# Designing a minibinder for a bacterial CBS domain-containing protein

Target, a bacterial CBS domain-containing protein: MPITEIANAPVVEVAPYATAEDAVRLMAHHHVGALVVTRENELVGMVTDRDITTAVVAEGRSLATTAVAEIMSPEPAFVRDHSGIMEVIQAMRRSKARRLPVVDEHLHPIAIVAADDLLLYLAKEIAYLGRAFSRGWEVERATKDAPG

Starting binder: SEEVEILERLLERFSLALEVILLLLRDDDVDEDVIESIYATIERERNKVRRWLRRRRGRRITRRDRREFFRMLARIPRKVAYMYISSKSQ

All structures and binding effects here are computed rather than measured, and they may be mistaken.

## Helix 1 and the loop after it

Q: What does p.Phe14Leu do to the starting binder?

A: It is predicted to diminish binding, so the starting sequence remains the working design. Phe14 lies against target Leu122, Ile126 and Leu129. With leucine there, the binder cannot be placed reliably on the target, which suggests that this hydrophobic patch needs the broad aromatic ring.

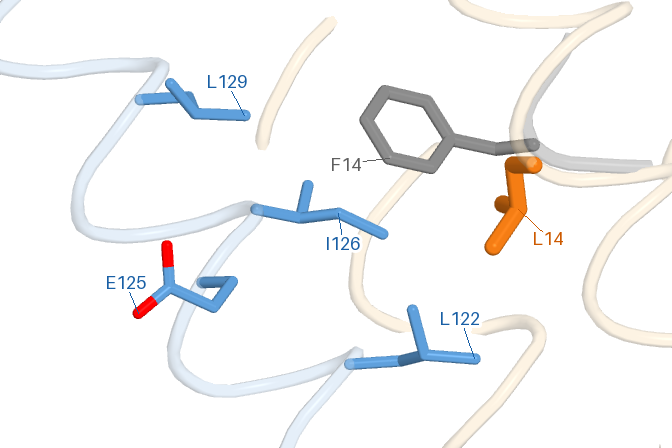
Binder mutation p.Phe14Leu by target Leu122, Ile126 and Leu129, with the old side chain gray, the new one orange and target residues blue. The close-ups each come from a single predicted structure, whose polar contacts are dashed; a bond that most other predictions lack is treated as absent in the text.

Q: How does p.Asp28Gly, in the loop, fare?

A: Predicted affinity rises, and this becomes the working design. Asp28 forms a salt bridge with target Arg98, whereas glycine only grazes that residue. Losing a charge pair does not explain the gain; glycine may let the loop adopt a more comfortable shape.

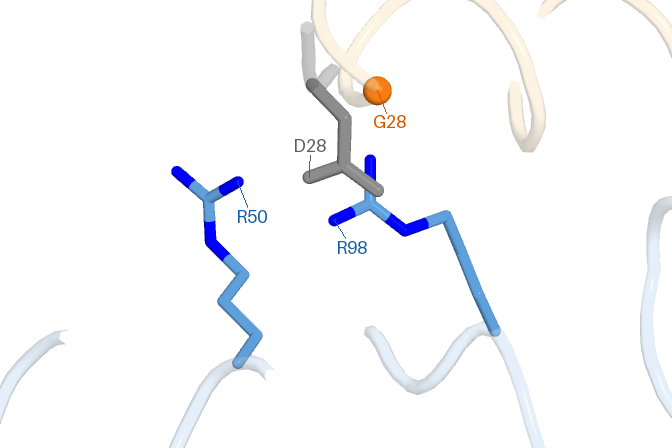
Binder mutation p.Asp28Gly with target Arg50 and Arg98.

Q: What happens with p.Ile21Val in helix 1?

A: The design is predicted to bind more weakly and is dropped. Ile21 nestles among target Ile89, Leu118, Leu119 and Leu122. Valine, one carbon smaller, keeps only Leu119, and the binder sits differently. The site seems to need a close fit as well as hydrophobicity.

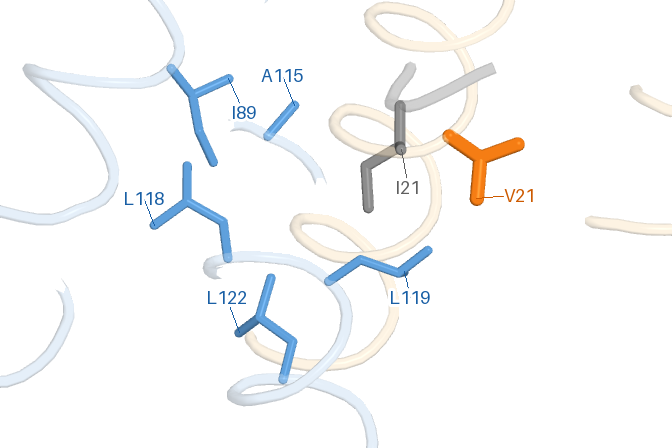
Binder mutation p.Ile21Val with target Ile89, Leu118, Leu119 and Leu122.

Q: What about p.Phe14Tyr together with p.Leu24Phe?

A: The pair is predicted to be harmless but no help, and the working design stands. Tyr14 keeps the phenylalanine's partners and adds target Met86, consistent with a need for a ring here. Leu24 meets target Met92 and Arg93; Phe24 keeps Met92 but trades Arg93 for Lys96, Ala97, Arg98 and Ala115. Touching more residues need not mean a better fit.

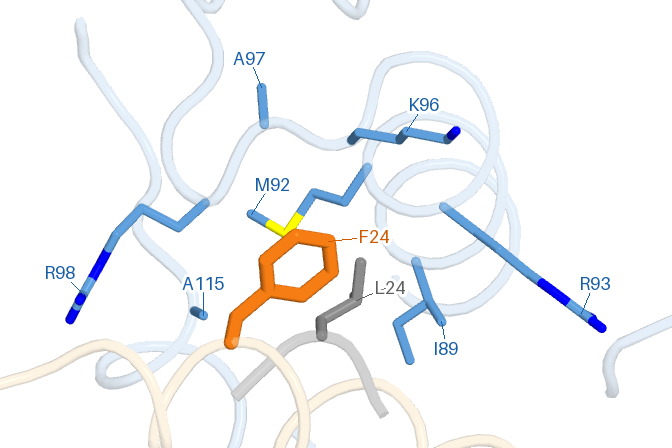
Binder mutation p.Leu24Phe with target Met92, Arg93, Arg98 and Ala115.

## Helix 3

Q: What is the effect of reversing a charge with p.Arg78Glu?

A: Predicted affinity holds steady, and the mutation is not kept. Glu78 makes fuller contact with target Ala123 than the arginine does, and binder Arg13 gains hydrogen bonds to the backbone of target Thr143 and Ala146. Alanine offers no charge to pair with, which may be why either sign is tolerated.

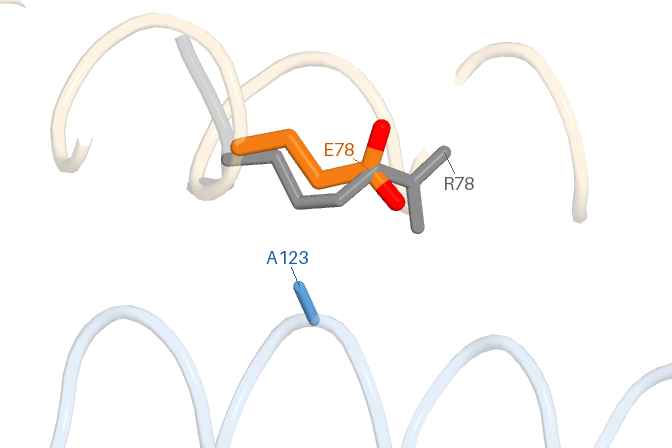
Binder mutation p.Arg78Glu with target Ala123.

Q: And p.Arg63His, near the start of this helix?

A: The design is predicted to bind about as well, so Arg63 stays. The arginine forms a salt bridge with target Glu138, while the shorter, mostly neutral histidine just brushes target Trp137. That bridge apparently contributes little.

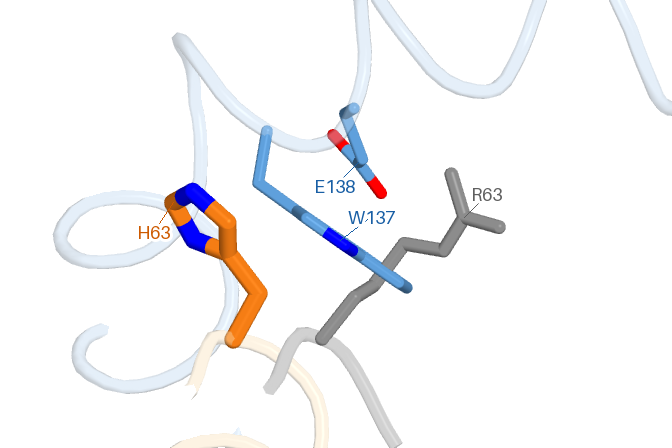
Binder mutation p.Arg63His with target Trp137 and Glu138.

## The contact faces of helices 1 and 3

Q: How does the binder respond to p.Ala17Gln with p.Arg66Ile?

A: Together they are predicted to boost binding, and both enter the working design. In helix 1, Gln17 keeps alanine's contact with target Met86 and extends to Leu122. In helix 3, Ile66 gives up arginine's hydrogen bond to the backbone of target Phe133, but still lies against Phe133 and Trp137 and adds Ser134. A nonpolar side chain plausibly suits those rings.

Elsewhere, binder Leu24 gains target Ile89, the backbone of binder Ile61 hydrogen-bonds to target Trp137, and binder Tyr84 loses target Leu119. Neither mutation is tested alone, so the credit cannot be divided.

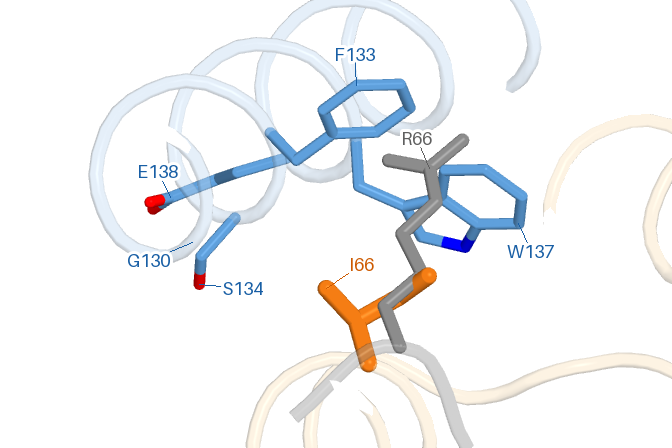
Binder mutation p.Arg66Ile with target Phe133, Ser134 and Trp137.

Q: What comes of p.Ala81Leu in helix 3?

A: Predicted binding barely moves, and the working design is unchanged. Ala81 touches target Leu119 and Leu120; leucine keeps Leu119 and exchanges Leu120 for Asp116. There seems to be room for the larger side chain, but little reward here.

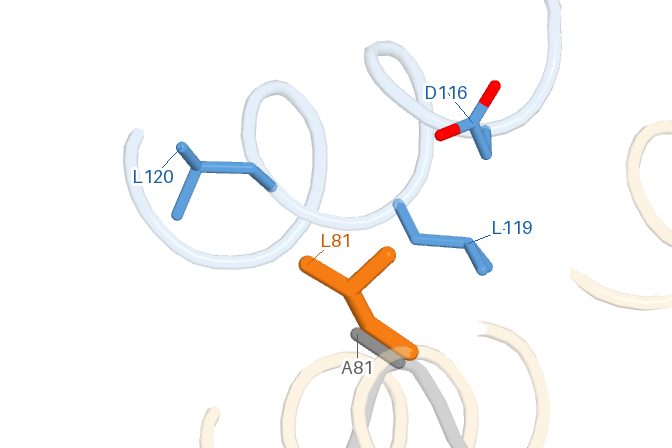
Binder mutation p.Ala81Leu with target Asp116, Leu119 and Leu120.

Q: How does p.Ile21Trp turn out?

A: It is predicted to be harmful, and Ile21 stays. Like valine, tryptophan loses target Ile89, Leu118 and Leu122, retains only Leu119, and changes how the binder docks. With both a smaller and a much larger residue faring worse, the site appears to select for isoleucine's size and shape.

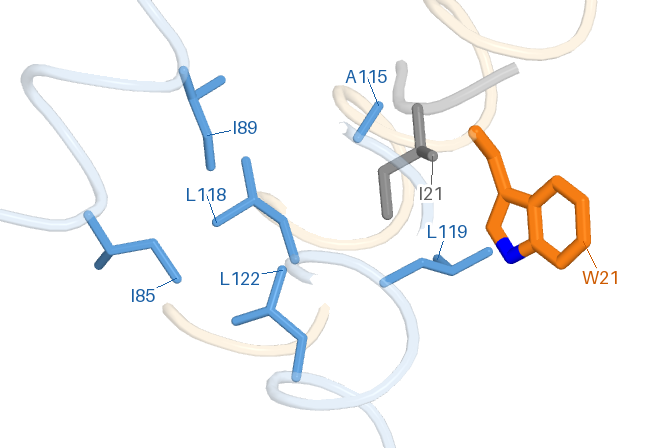
Binder mutation p.Ile21Trp with target Ile89, Leu118, Leu119 and Leu122.

Q: What does the neighboring p.Val20Leu do?

A: The design is predicted to bind more tightly and becomes the working design. Val20 only skims target Ile89 and Arg93, whereas the longer leucine settles against Met86 and Ile89. It probably fills a hydrophobic gap. The gain comes even though binder Arg63 loses its salt bridge with target Glu138.

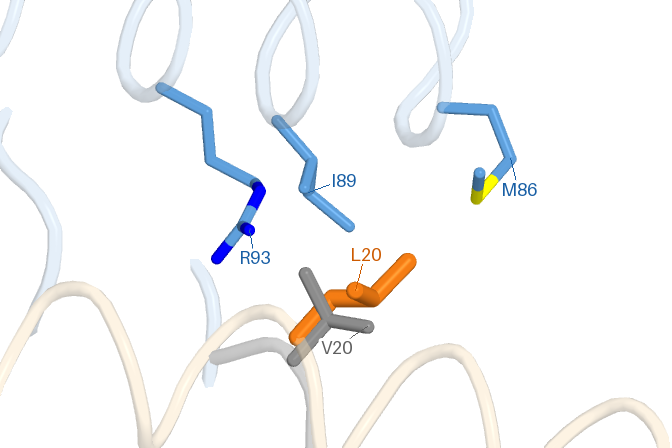
Binder mutation p.Val20Leu with target Met86, Ile89 and Arg93.

Q: What follows from combining p.Glu3Asp, p.Leu24Phe and p.Arg67Met?

A: Predicted affinity falls, and none is kept. Asp3, in helix 1, retains contact with target Trp137 and adds a salt bridge to Arg141. Phe24 trades target Ile89 for Arg98 while keeping Met92, Arg93 and Ala115. Met67, in helix 3, lies closer against target Ser134 than arginine does, but binder Arg63 loses its hydrogen bond to that serine. Losing Ile89 might matter, yet Phe24 is tolerated in the earlier pairing with Tyr14, so no single cause can be assigned.

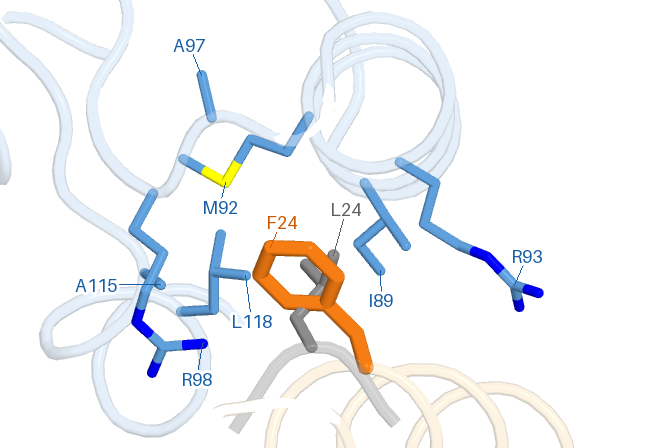
Binder mutation p.Leu24Phe with target Ile89, Met92, Arg93, Arg98 and Ala115.

Q: What about p.Val80Ile in helix 3?

A: The mutation is predicted to be neutral and is set aside. Both residues rest on target Leu119, so the extra carbon finds no new partner. The hydrogen bond from binder Arg63 to target Ser134 disappears here too, suggesting that it is dispensable.

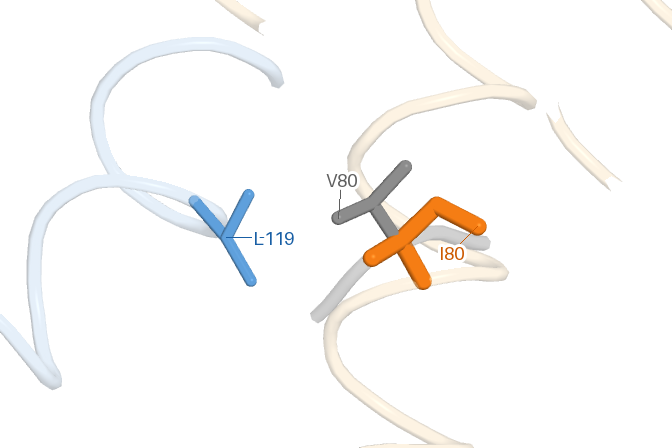
Binder mutation p.Val80Ile with target Leu119.

Q: How do p.Glu12Asp, p.Leu24Ile and p.Ala81Leu perform together?

A: This design is predicted to bind better, and all three are carried forward. Position 12, in helix 1, has no lasting target contact either way. Ile24 keeps target Ile89, Met92, Arg93 and Ala115 and adds Arg98. Leu81 now reaches target Asp116 without giving up Leu119 or Leu120. Binder Arg63 again loses its hydrogen bond to target Ser134.

Broader packing is a plausible reason for the gain. Leu81 alone makes no predicted difference in an earlier working design, and the other two are never isolated, so the credit belongs to the set.

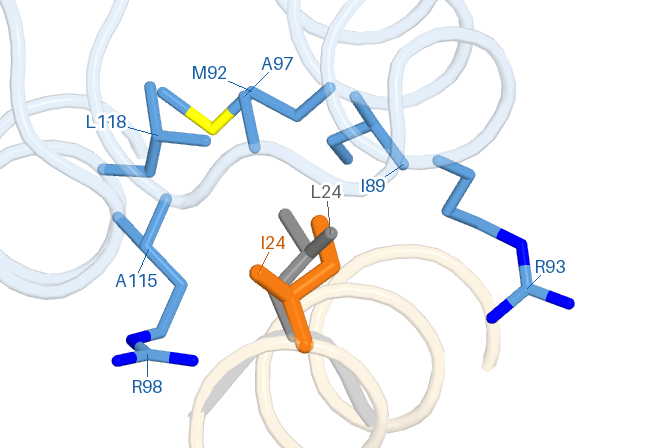
Binder mutation p.Leu24Ile with target Ile89, Met92, Arg93, Arg98 and Ala115.

## The ends of helix 1

Q: What does p.Asp27Gly do at the end of the helix?

A: Predicted affinity stays level, and Asp27 remains. The aspartate has no consistent target partner, while the glycine backbone hydrogen-bonds to target Arg98. Such a bond may merely replace one made with water.

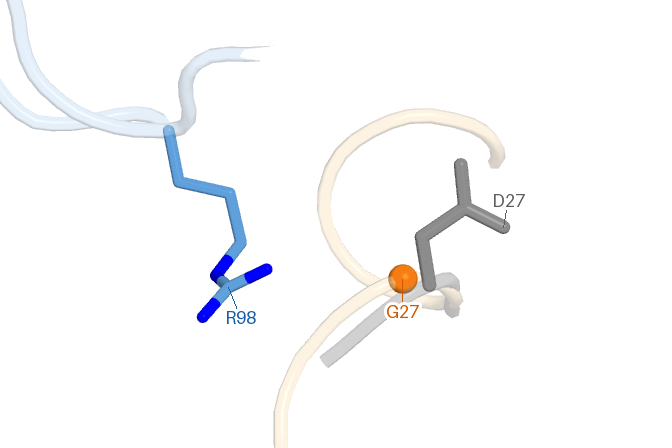
Binder mutation p.Asp27Gly with target Arg98.

Q: How do p.Glu3Leu and p.Leu10Ile fare near the start of the helix?

A: The pair is predicted to leave binding much the same and is not adopted. Glu3 touches target Trp137 and forms a salt bridge with Arg141; Leu3 gives up both for Phe133. Ile10 keeps leucine's contact with target Phe133 and adds Leu129. Binder Arg63 gains target Trp137, while binder Ile61 loses its packing and hydrogen bond there. These exchanges may cancel out.

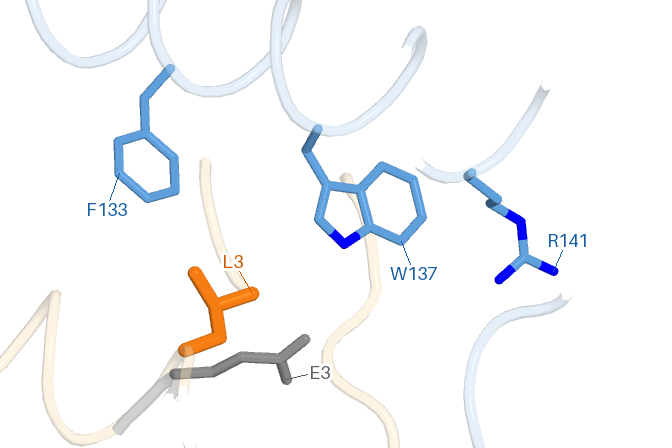
Binder mutation p.Glu3Leu with target Phe133, Trp137 and Arg141.

Q: And p.Glu3Leu with p.Glu8Arg?

A: The predicted effect is negligible, and the working design stands. Leu3 again swaps target Trp137 and Arg141 for Phe133, and position 8 stays clear of the target with either charge. Binder Leu10, Ile61 and Ile66 lose contact with target Phe133, Trp137 and Ser134, respectively. This edge of the interface seems to rearrange at little cost.

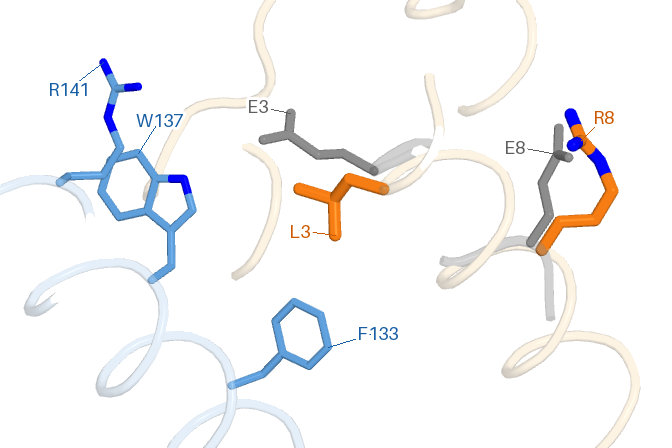
Binder mutations p.Glu3Leu and p.Glu8Arg, with target Phe133, Trp137 and Arg141.

## The whole interface

The best design carries p.Glu12Asp, p.Ala17Gln, p.Val20Leu, p.Leu24Ile, p.Asp28Gly, p.Arg66Ile and p.Ala81Leu. It is predicted to bind far better than the starting binder, and its interface is modelled with confidence.

Final sequence: SEEVEILERLLDRFSLQLELILLILRDGDVDEDVIESIYATIERERNKVRRWLRRRRGRRITRRDIREFFRMLARIPRKVLYMYISSKSQ

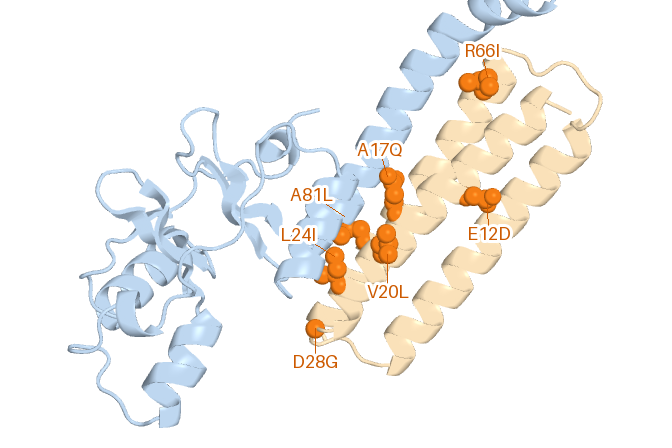
The final complex, with the target pale blue, the binder pale orange and side chains that differ from the start as orange spheres.

The predictions favor well-fitted hydrophobic side chains. In binder helix 1, that means an aromatic ring at 14 against target Leu122, Ile126 and Leu129, leucine at 20 against Met86 and Ile89, and isoleucine at 21 among Ile89, Leu118, Leu119 and Leu122. In helix 3, Phe70 and Pro77, neither of them varied, cover the target helix from Leu122 to Phe133. Binder Gln17, Ile24, Ile66 and Leu81 extend the packing, though they are favored only as parts of combinations. Glycine is preferred to aspartate at loop position 28.

The predictions argue against leucine at 14 and against valine or tryptophan at 21, while phenylalanine at 24 shows no benefit in either combination tried. They give little reason to chase salt bridges or hydrogen bonds at the rim, around target Arg98, Glu138 and Arg141, and more reason to fill the hydrophobic center without overcrowding it.